Target, bacterial thioredoxin: MSNNITNASDANFKKEVIESNMPVFVDFFASWCGPCKYFANVLNEVAPLYSEKVKFVKVNVDECPEVAAQAGIYSVPTLMFYKNGKIEKSMSGALPKDAFIKEIDKFIQ

Starting antibody Fv: VH: QVQLKESGPGLVAPSQSLSITCTVSGLTLTDIEVNWVRQPPGKGLEWLGMIFNNDFKLYNSTLKSRLSISKDNSKSQIFLKMNSLQTIDDARYYCVRPGNPKHPLSYWGQGTLVTVSA VL: QAVVTQESALTTSPGETVTLTCRSSTGDEITENDANWVQEKPDHLFTGLIGATNYRNPGVPARFSGSLIGDKAALTITGAQTEDEAIYFCALWHPDEYVFGGGTKLTVL

Here is the predicted structure of the unmutated complex.
Amino acid sequence: MSNNITNASDANFKKEVIESNMPVFVDFFASWCGPCKYFANVLNEVAPLYSEKVKFVKVNVDECPEVAAQAGIYSVPTLMFYKNGKIEKSMSGALPKDAFIKEIDKFIQ
Amino acid sequence: QVQLKESGPGLVAPSQSLSITCTVSGLTLTDIEVNWVRQPPGKGLEWLGMIFNNDFKLYNSTLKSRLSISKDNSKSQIFLKMNSLQTIDDARYYCVRPGNPKHPLSYWGQGTLVTVSA
Amino acid sequence: QAVVTQESALTTSPGETVTLTCRSSTGDEITENDANWVQEKPDHLFTGLIGATNYRNPGVPARFSGSLIGDKAALTITGAQTEDEAIYFCALWHPDEYVFGGGTKLTVL
């Protein structure tokens, strides 16, 4: 089974995130961002634990400027939790594994 | 217009703790990360750690057991605490803020000199 | 832990082009677009010049540029000026922390 992390684009963000029937977590990142690299490892470890409950999506803000602008991204990483096409929660900065798991558990309740 | 000012104890006895305050003026501490860096006399730079706007912290792996970084957004202050000082901890200590996300190490305070001696 | 190596000293003349380099002991991590360059002038005056390997900080003169050359990060000063005499540090992201090089003392004669 492949990991359940999808790299979105300006072209497919609506389909992958807005139109999803599952809760969606979105990591807005940039390749030049050290803390984003830290969080990418956390995401790789956590995403498999929720493969049937949460869809995980990454958005590179330099490659997806339209999505980043519409989402109001002014810093990276930015972590967003979507349900039914709407943002339930947004937070700036990386999270350690235990804190991220707590946030995901709250999100899917 | 934004200024960073470190304030610390100057002289610290061996085995004691160091506390340094970085005060940011001209800007509200809401969406910036702050890094701590030190420079021993006549030597290069050593990164100590950073604190994000969501209070997540990363530390220099060799110093992590002795370091604590925190902040108070209402006072626009960031704090560095280091335990168990020895003479190898003699340095000028700096707080450092980004200019924007691509330039995390842009703006430095003047630094505060800390000397560890009896 | 990674060691970051820089030239200890370089000498140039006004109007010349000089390149300072920065290399990690692990080599491959330089290609990750996460090098930072910082200038130290007397009396402990530090300024960030370059972030994300090649992005010049606003207000930094255009003669400063950053790049990757092989397994090294590079700071190039095109048309050095006497005021560019300083110590230049690079910082590389190695996983979950910045590591500074030893600094390069640039003399402009």

The site spans the target's helical residues Gly34, Pro35, Lys37 and Tyr38, the loops around Trp32, Asp62 and Ile73 to Pro77, and the strand and loop from Met91 to Pro96. At the start, CDR-H2 lies against target Pro35, Tyr38 and the last of these stretches, while CDR-H3 and the light chain gather around target Trp32 and the helix.

Binder residues are labelled heavy or light and numbered sequentially along each chain. All structures and outcomes here are computed predictions, with no measurements behind them.

## Step 1: heavy 102, light 93

Heavy Lys102Trp replaces a lysine resting on target Trp32, and light Trp93Tyr replaces a ring against target Gly34 and Pro35. In this model, the pair appears to leave the binder far worse at binding. No reliable pose emerges, and neither mutation can be singled out. The starting design remains the current lead.

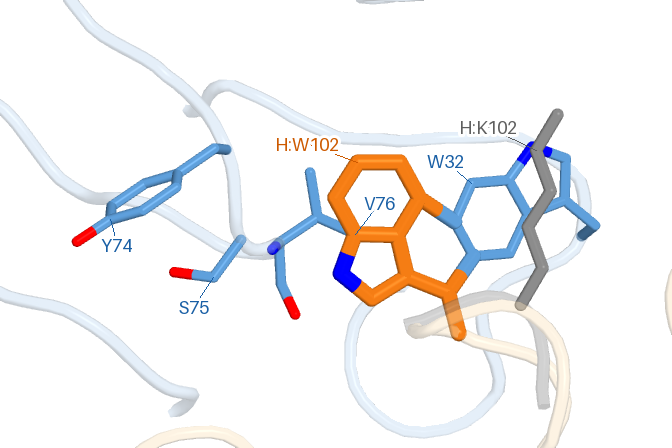
Heavy Lys102Trp, with the old side chain gray, the new one orange, and target Trp32, Tyr74, Ser75 and Val76 blue. Each close-up shows one of several predicted models, with close polar atoms joined by dashes; the text goes by what most predictions agree on, which may be fewer bonds.

## Step 2: heavy 58 and 102, light 34 and 96

Heavy Leu58His and light Asp96Val alter neighbours of target Tyr38, heavy Lys102Tyr alters a contact with target Trp32, and light Asp34Gly removes a side chain grazing target Lys37. Predicted effect on affinity: strongly detrimental. The complex is too uncertain to explain the loss, and the set is dropped.

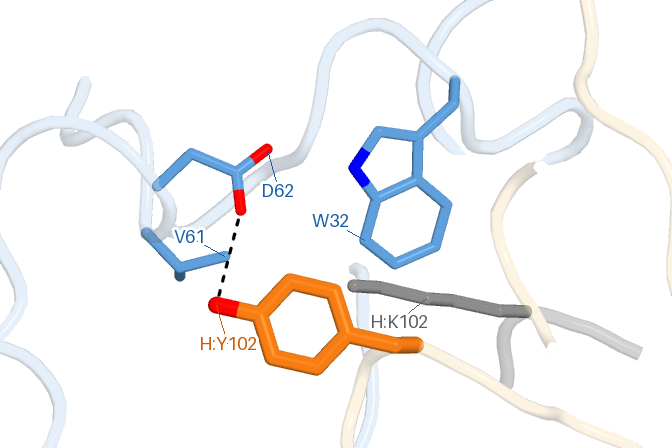
Heavy Lys102Tyr with target Trp32, Val61 and Asp62.

## Step 3: heavy 31 and 58

Heavy Asp31Leu changes a residue just brushing target Tyr74, and heavy Leu58Lys changes one against target Tyr38. Engineered into the current lead, they are predicted to loosen binding greatly and are discarded. The model cannot place this variant confidently. A charge at the nonpolar heavy 58 contact may be costly, but it is not tested alone.

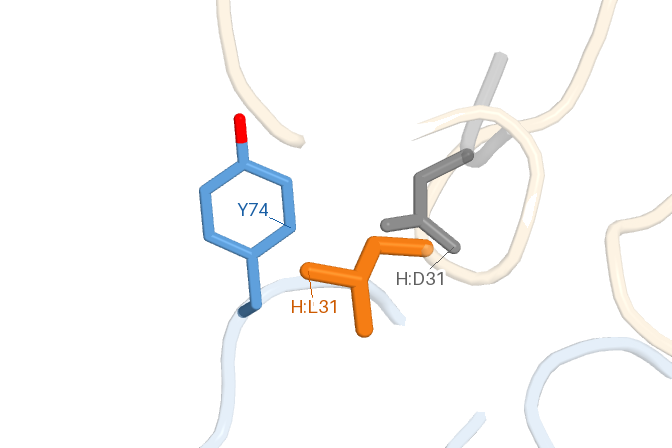
Heavy Asp31Leu with target Tyr74.

## Step 4: heavy 53 and 56

Heavy Asn53 touches target Ser92, and heavy Phe56 sits among target Tyr38, Ala94 and Pro96. What is modelled here is heavy Asn53Thr with Phe56Tyr, and it appears to impair binding severely. No dependable pose results, and neither is kept. An added hydroxyl could suit this mostly nonpolar patch poorly, though the threonine may also contribute.

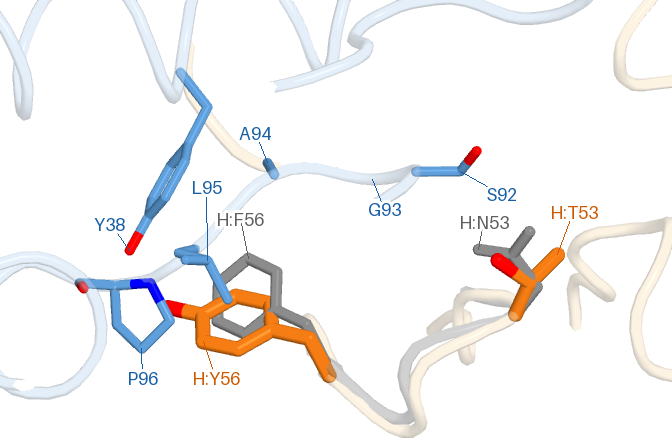
Heavy Phe56Tyr and Asn53Thr, laid onto the earlier design's pose, with target Tyr38 and Ser92 to Pro96.

## Step 5: heavy 56

Heavy Phe56Asp exchanges the ring against target Tyr38, Ala94 and Pro96 for a short acid. In this model, it appears to leave the binder far worse at binding, and it is rejected. There is no trustworthy pose, but aspartate probably gives up hydrophobic contact and is costly to strip of water.

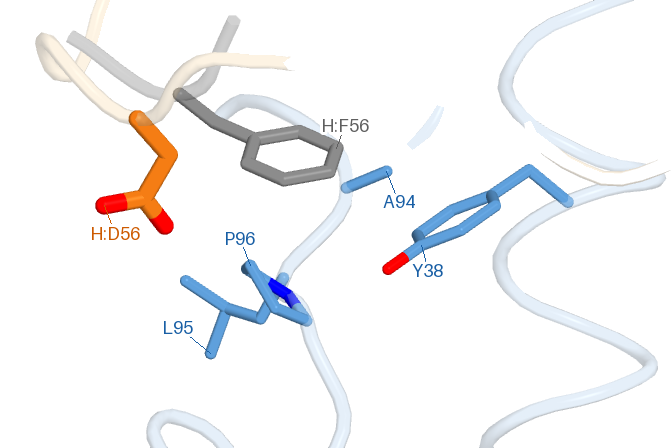
Heavy Phe56Asp with target Tyr38, Ala94, Leu95 and Pro96.

## Step 6: heavy 53

Heavy Asn53Pro changes the CDR-H2 residue lying against target Ser92. Predicted effect on affinity: strongly beneficial, making this the current lead.

Proline keeps that contact. Light Asp34 replaces light Asn33 against target Trp32, and heavy Asn54 loses a hydrogen bond to the target Ser92 backbone. These shifts hardly explain so large a gain; proline may restrict the loop to a shape suited to binding.

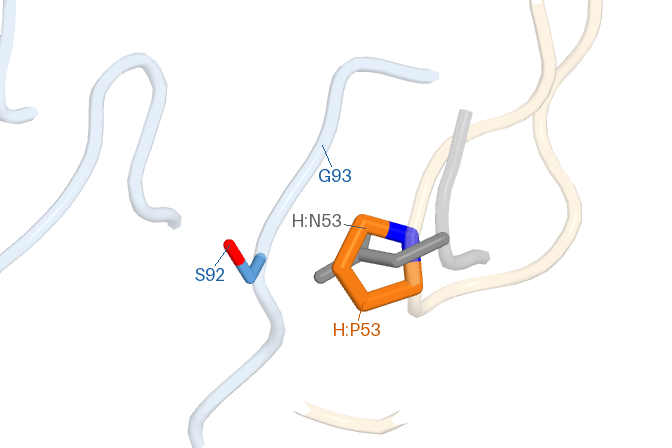
Heavy Asn53Pro with target Ser92 and Gly93.

## Step 7: heavy 31, 58 and 101, light 28

Heavy Leu58Phe alters a contact with target Tyr38, and heavy Pro101Ile one with target Trp32 and Ser75. Heavy Asp31Leu and light Asp28Ala replace acids with no stable contact. Engineered into the current lead, the set is predicted to tighten binding, and all four carry forward.

Heavy Leu31 meets target Tyr74, heavy Phe58 covers target Pro35 and Tyr38, and heavy Ile101 lies along target Tyr74 to Val76. Light Ala28 stays unengaged. Heavy Phe52 also reaches target Pro77, and heavy Lys102 forms a salt bridge with target Asp62. Broader hydrophobic packing plausibly helps, though no single mutation can take the credit.

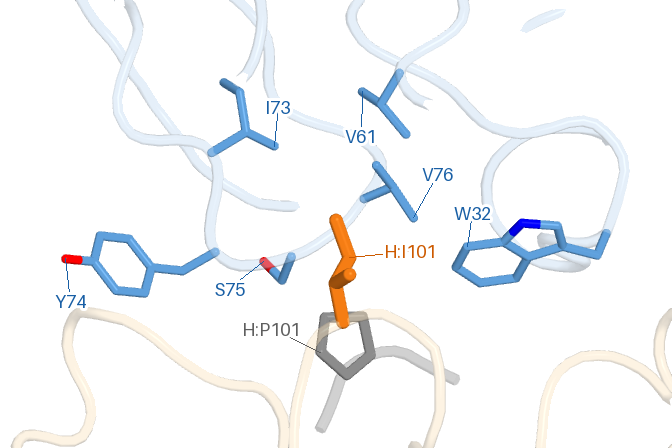
Heavy Pro101Ile with target Trp32, Val61 and Ile73 to Val76.

## Step 8: heavy 101, light 33, 34 and 52

Heavy Ile101 contacts target Tyr74 to Val76. Light Asp34 and Ala52 rest on target Trp32, which light Asn33 only skims. Modelled together, heavy Ile101Ser and light Asn33Phe, Asp34Phe and Ala52Met appear to impair binding, so the lead stands.

Heavy Ser101 merely grazes target Trp32, and light Phe33 finds no lasting partner. Light Phe34 contacts target Ser31 and Trp32, light Met52 stays on that tryptophan, and the heavy Leu31 backbone gains a hydrogen bond to target Ser75. Losing the isoleucine's packing may outweigh these contacts, although its effect is not isolated.

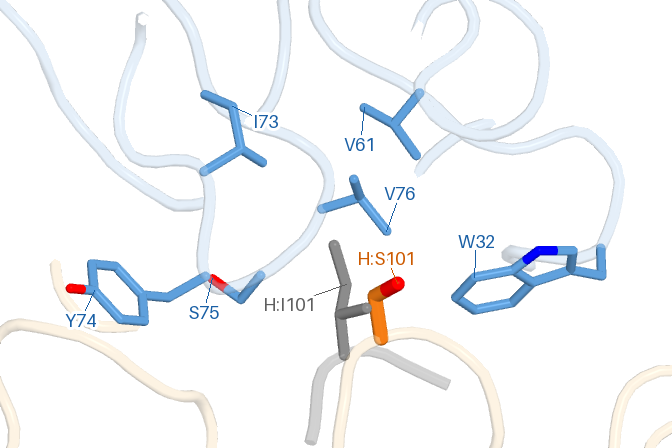
Heavy Ile101Ser with target Trp32, Val61 and Ile73 to Val76.

## Step 9: light 34

Light Asp34Glu lengthens an acid resting on target Trp32. In this model, it appears to leave binding no better or worse, and aspartate stays. Glutamate keeps the contact and adds a hydrogen bond to the target Gly34 backbone, perhaps offset by the cost of ordering a longer side chain.

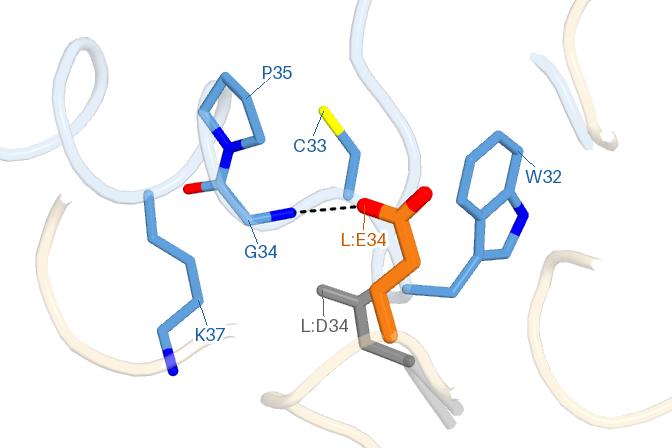
Light Asp34Glu with target Trp32 to Pro35 and Lys37.

## Step 10: heavy 32, light 32

Heavy Ile32His replaces a residue without a consistent contact, and light Glu32Asp shortens an acid salt-bridged to target Lys37. Predicted effect on affinity: beneficial. Both join the current lead.

Heavy His32 meets target Tyr74, and the heavy Leu31 backbone hydrogen-bonds to target Ser75. Light Asp32 trades the salt bridge for contact with target Ser31 and a backbone hydrogen bond to target Lys37. Fuller coverage of the tyrosine may help, but either mutation could drive the gain.

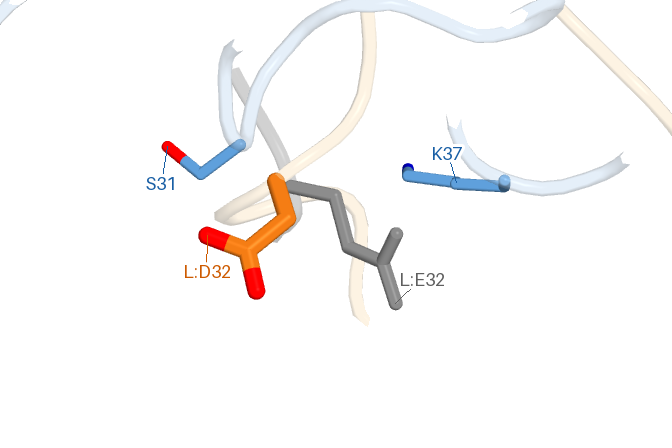
Light Glu32Asp with target Ser31 and Lys37.

## Step 11: heavy 102

Heavy Lys102Tyr replaces the lysine that lies on target Trp32 and pairs with target Asp62. Engineered into the current lead, it is predicted to preserve binding, and it is not adopted.

Tyrosine keeps both partners, with a hydrogen bond replacing the salt bridge, while heavy Ile101 loses target Val76. Either side chain seems able to supply a packing surface and a polar tip. The loss in step 2 may therefore reflect the other mutations or the earlier background.

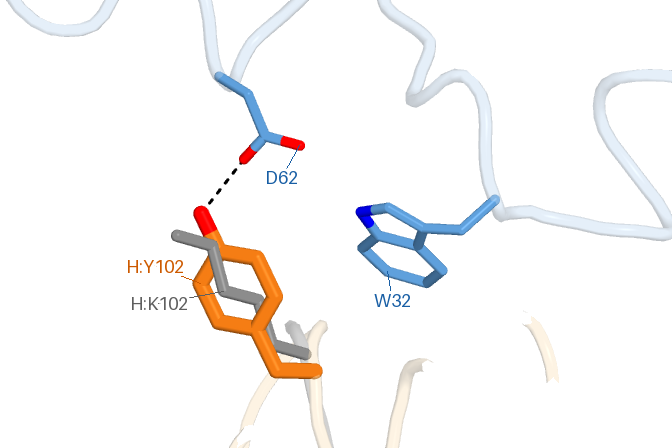
Heavy Lys102Tyr with target Trp32 and Asp62.

## Step 12: heavy 106, light 53

Heavy Ser106Ala and light Thr53Ala remove hydroxyls from residues with no persistent target contact. As modelled, they appear to leave binding unaffected. Neither alanine engages the target, which probably explains the result, and neither is kept.

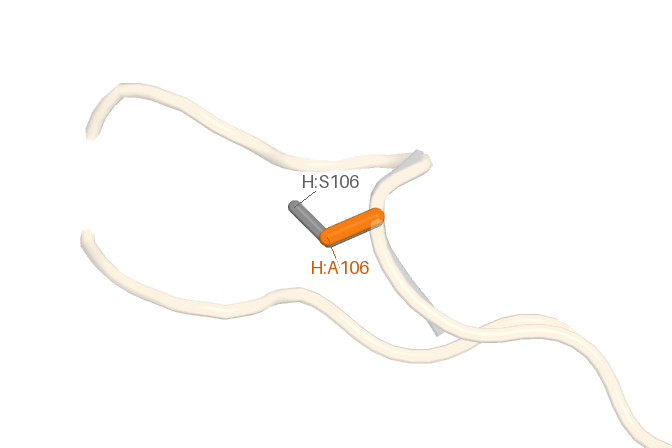
Heavy Ser106Ala, with no target residue near enough to draw.

## Step 13: heavy 56

Heavy Phe56Trp enlarges the ring now touching target Tyr38, Ala94, Leu95 and Pro96. In this model, it appears to leave the binder worse at binding, so phenylalanine stays. Tryptophan retains only target Ala94 and Pro96, and the backbone hydrogen bond between light Asp34 and target Trp32 disappears. The larger ring seems to fit the patch less well.

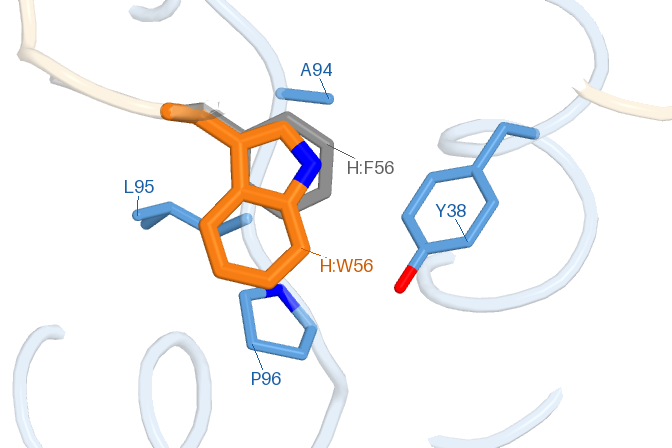
Heavy Phe56Trp with target Tyr38, Ala94, Leu95 and Pro96.

## Step 14: heavy 56

Heavy Phe56Ala cuts the same side chain, between target Tyr38 and Ala94 to Pro96, back to a methyl. Predicted effect on affinity: detrimental, and the lead is unchanged.

Alanine touches only target Gly93. Heavy Phe58 picks up target Ala94, but heavy Asn54 loses its hydrogen bond to that residue's backbone. A methyl is probably too small to span the patch.

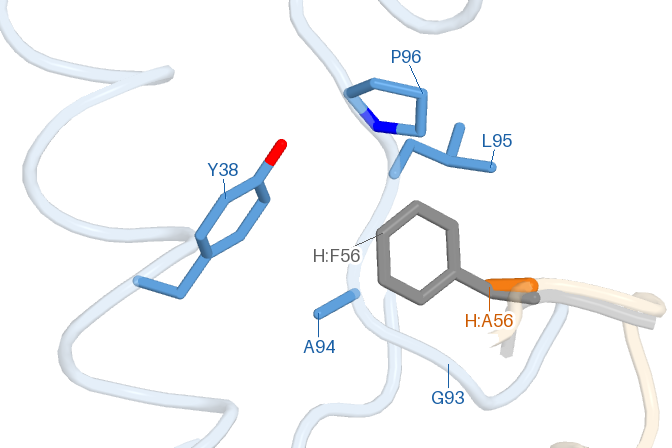
Heavy Phe56Ala with target Tyr38 and Gly93 to Pro96.

## Step 15: light 55 and 97

Light Tyr55Arg and Glu97Gln make two positions without regular target contact more positive. Engineered into the current lead, they are expected to preserve binding, and they are set aside. Neither new residue engages the target, likely muting their effect. At target Trp32, light Asn33 gains a contact while light Asp34 loses its backbone hydrogen bond.

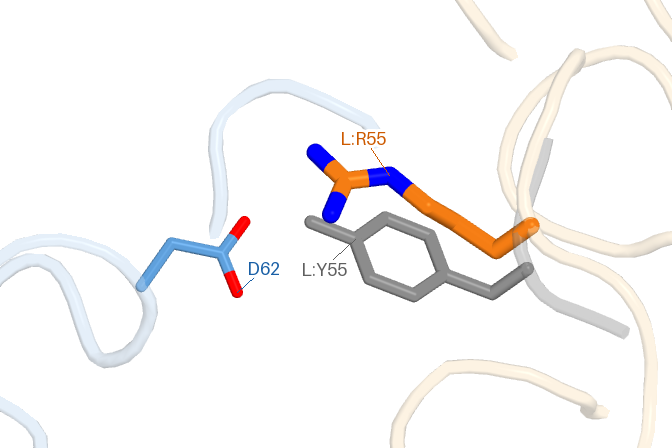
Light Tyr55Arg with target Asp62.

## Step 16: heavy 58

Heavy Phe58 covers target Pro35 and Tyr38. What is modelled here is heavy Phe58Pro, and it appears to impair binding severely, so it is dropped.

Proline holds no stable contact, heavy Phe52 loses target Pro77, and heavy Phe56 loses target Leu95. Besides removing the aromatic ring, the mutation may distort the backbone that positions its neighbours.

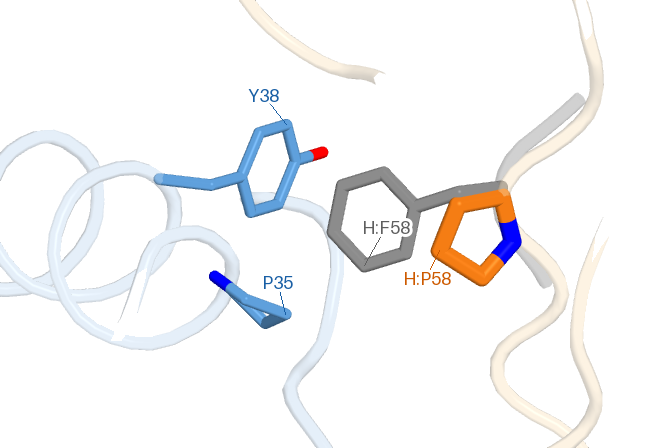
Heavy Phe58Pro with target Pro35 and Tyr38.

## Step 17: heavy 101

Heavy Ile101Leu moves the branch point of the side chain along target Tyr74 to Val76. In this model, it appears to leave binding about the same, and isoleucine stays.

Leucine adds target Trp32 and Ile73. Hydrogen bonds link heavy Glu33 to target Ser75 and light Trp93 to the target Gly34 backbone, and light Asp34 salt-bridges target Lys37. However, heavy Leu31 and light Asp34 lose their backbone hydrogen bonds to the target, so gains and losses may cancel.

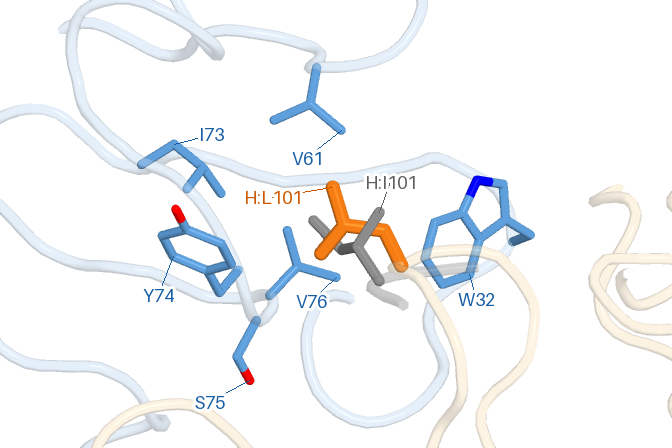
Heavy Ile101Leu with target Trp32, Val61 and Ile73 to Val76.

## Final design

The best design is the lead from step 10, predicted to bind far better than the start, with a confidently modelled interface. It carries heavy Asp31Leu, Ile32His, Asn53Pro, Leu58Phe and Pro101Ile, and light Asp28Ala and Glu32Asp.

Final sequences: VH: QVQLKESGPGLVAPSQSLSITCTVSGLTLTLHEVNWVRQPPGKGLEWLGMIFPNDFKFYNSTLKSRLSISKDNSKSQIFLKMNSLQTIDDARYYCVRPGNIKHPLSYWGQGTLVTVSA VL: QAVVTQESALTTSPGETVTLTCRSSTGAEITDNDANWVQEKPDHLFTGLIGATNYRNPGVPARFSGSLIGDKAALTITGAQTEDEAIYFCALWHPDEYVFGGGTKLTVL

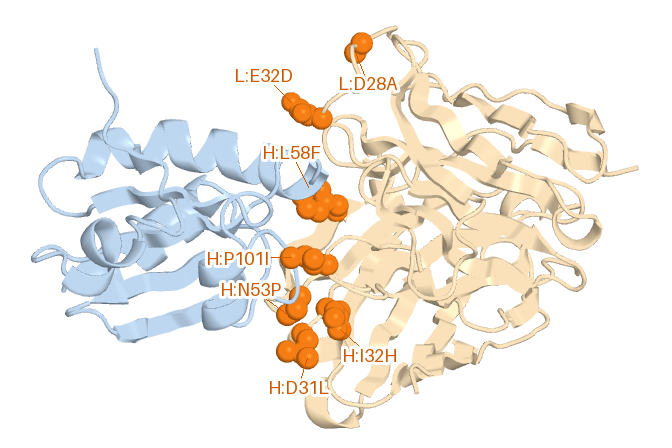
The final complex, with the target pale blue, the binder pale orange and side chains that differ from the start as orange spheres.

## What the target wants

The predictions favor a well-shaped, largely hydrophobic CDR-H2. Heavy Phe56 spans target Tyr38 and Ala94 to Pro96, heavy Met50, Phe52 and Phe58 surround target Pro35, and heavy Asn54 hydrogen-bonds to the target backbone. Proline at heavy 53 gives the only gain traced to one mutation.

Along target Tyr74 to Val76, they favor isoleucine or leucine at heavy 101, with heavy Leu31 and His32 against the tyrosine, though these arrive in combined steps. Heavy 102 accepts lysine or tyrosine to link target Trp32 and Asp62. Light 34 accepts either acid beside target Trp32, while light Asp32 meets target Ser31 and Lys37, and light Trp93 covers target Gly34 and Pro35.

The predictions argue against an acidic, tiny or oversized residue at heavy 56, proline at heavy 58 and, less certainly, serine at heavy 101. Steps confined to noncontacting positions bring no predicted gain, and an extra hydrogen bond or salt bridge does not guarantee one.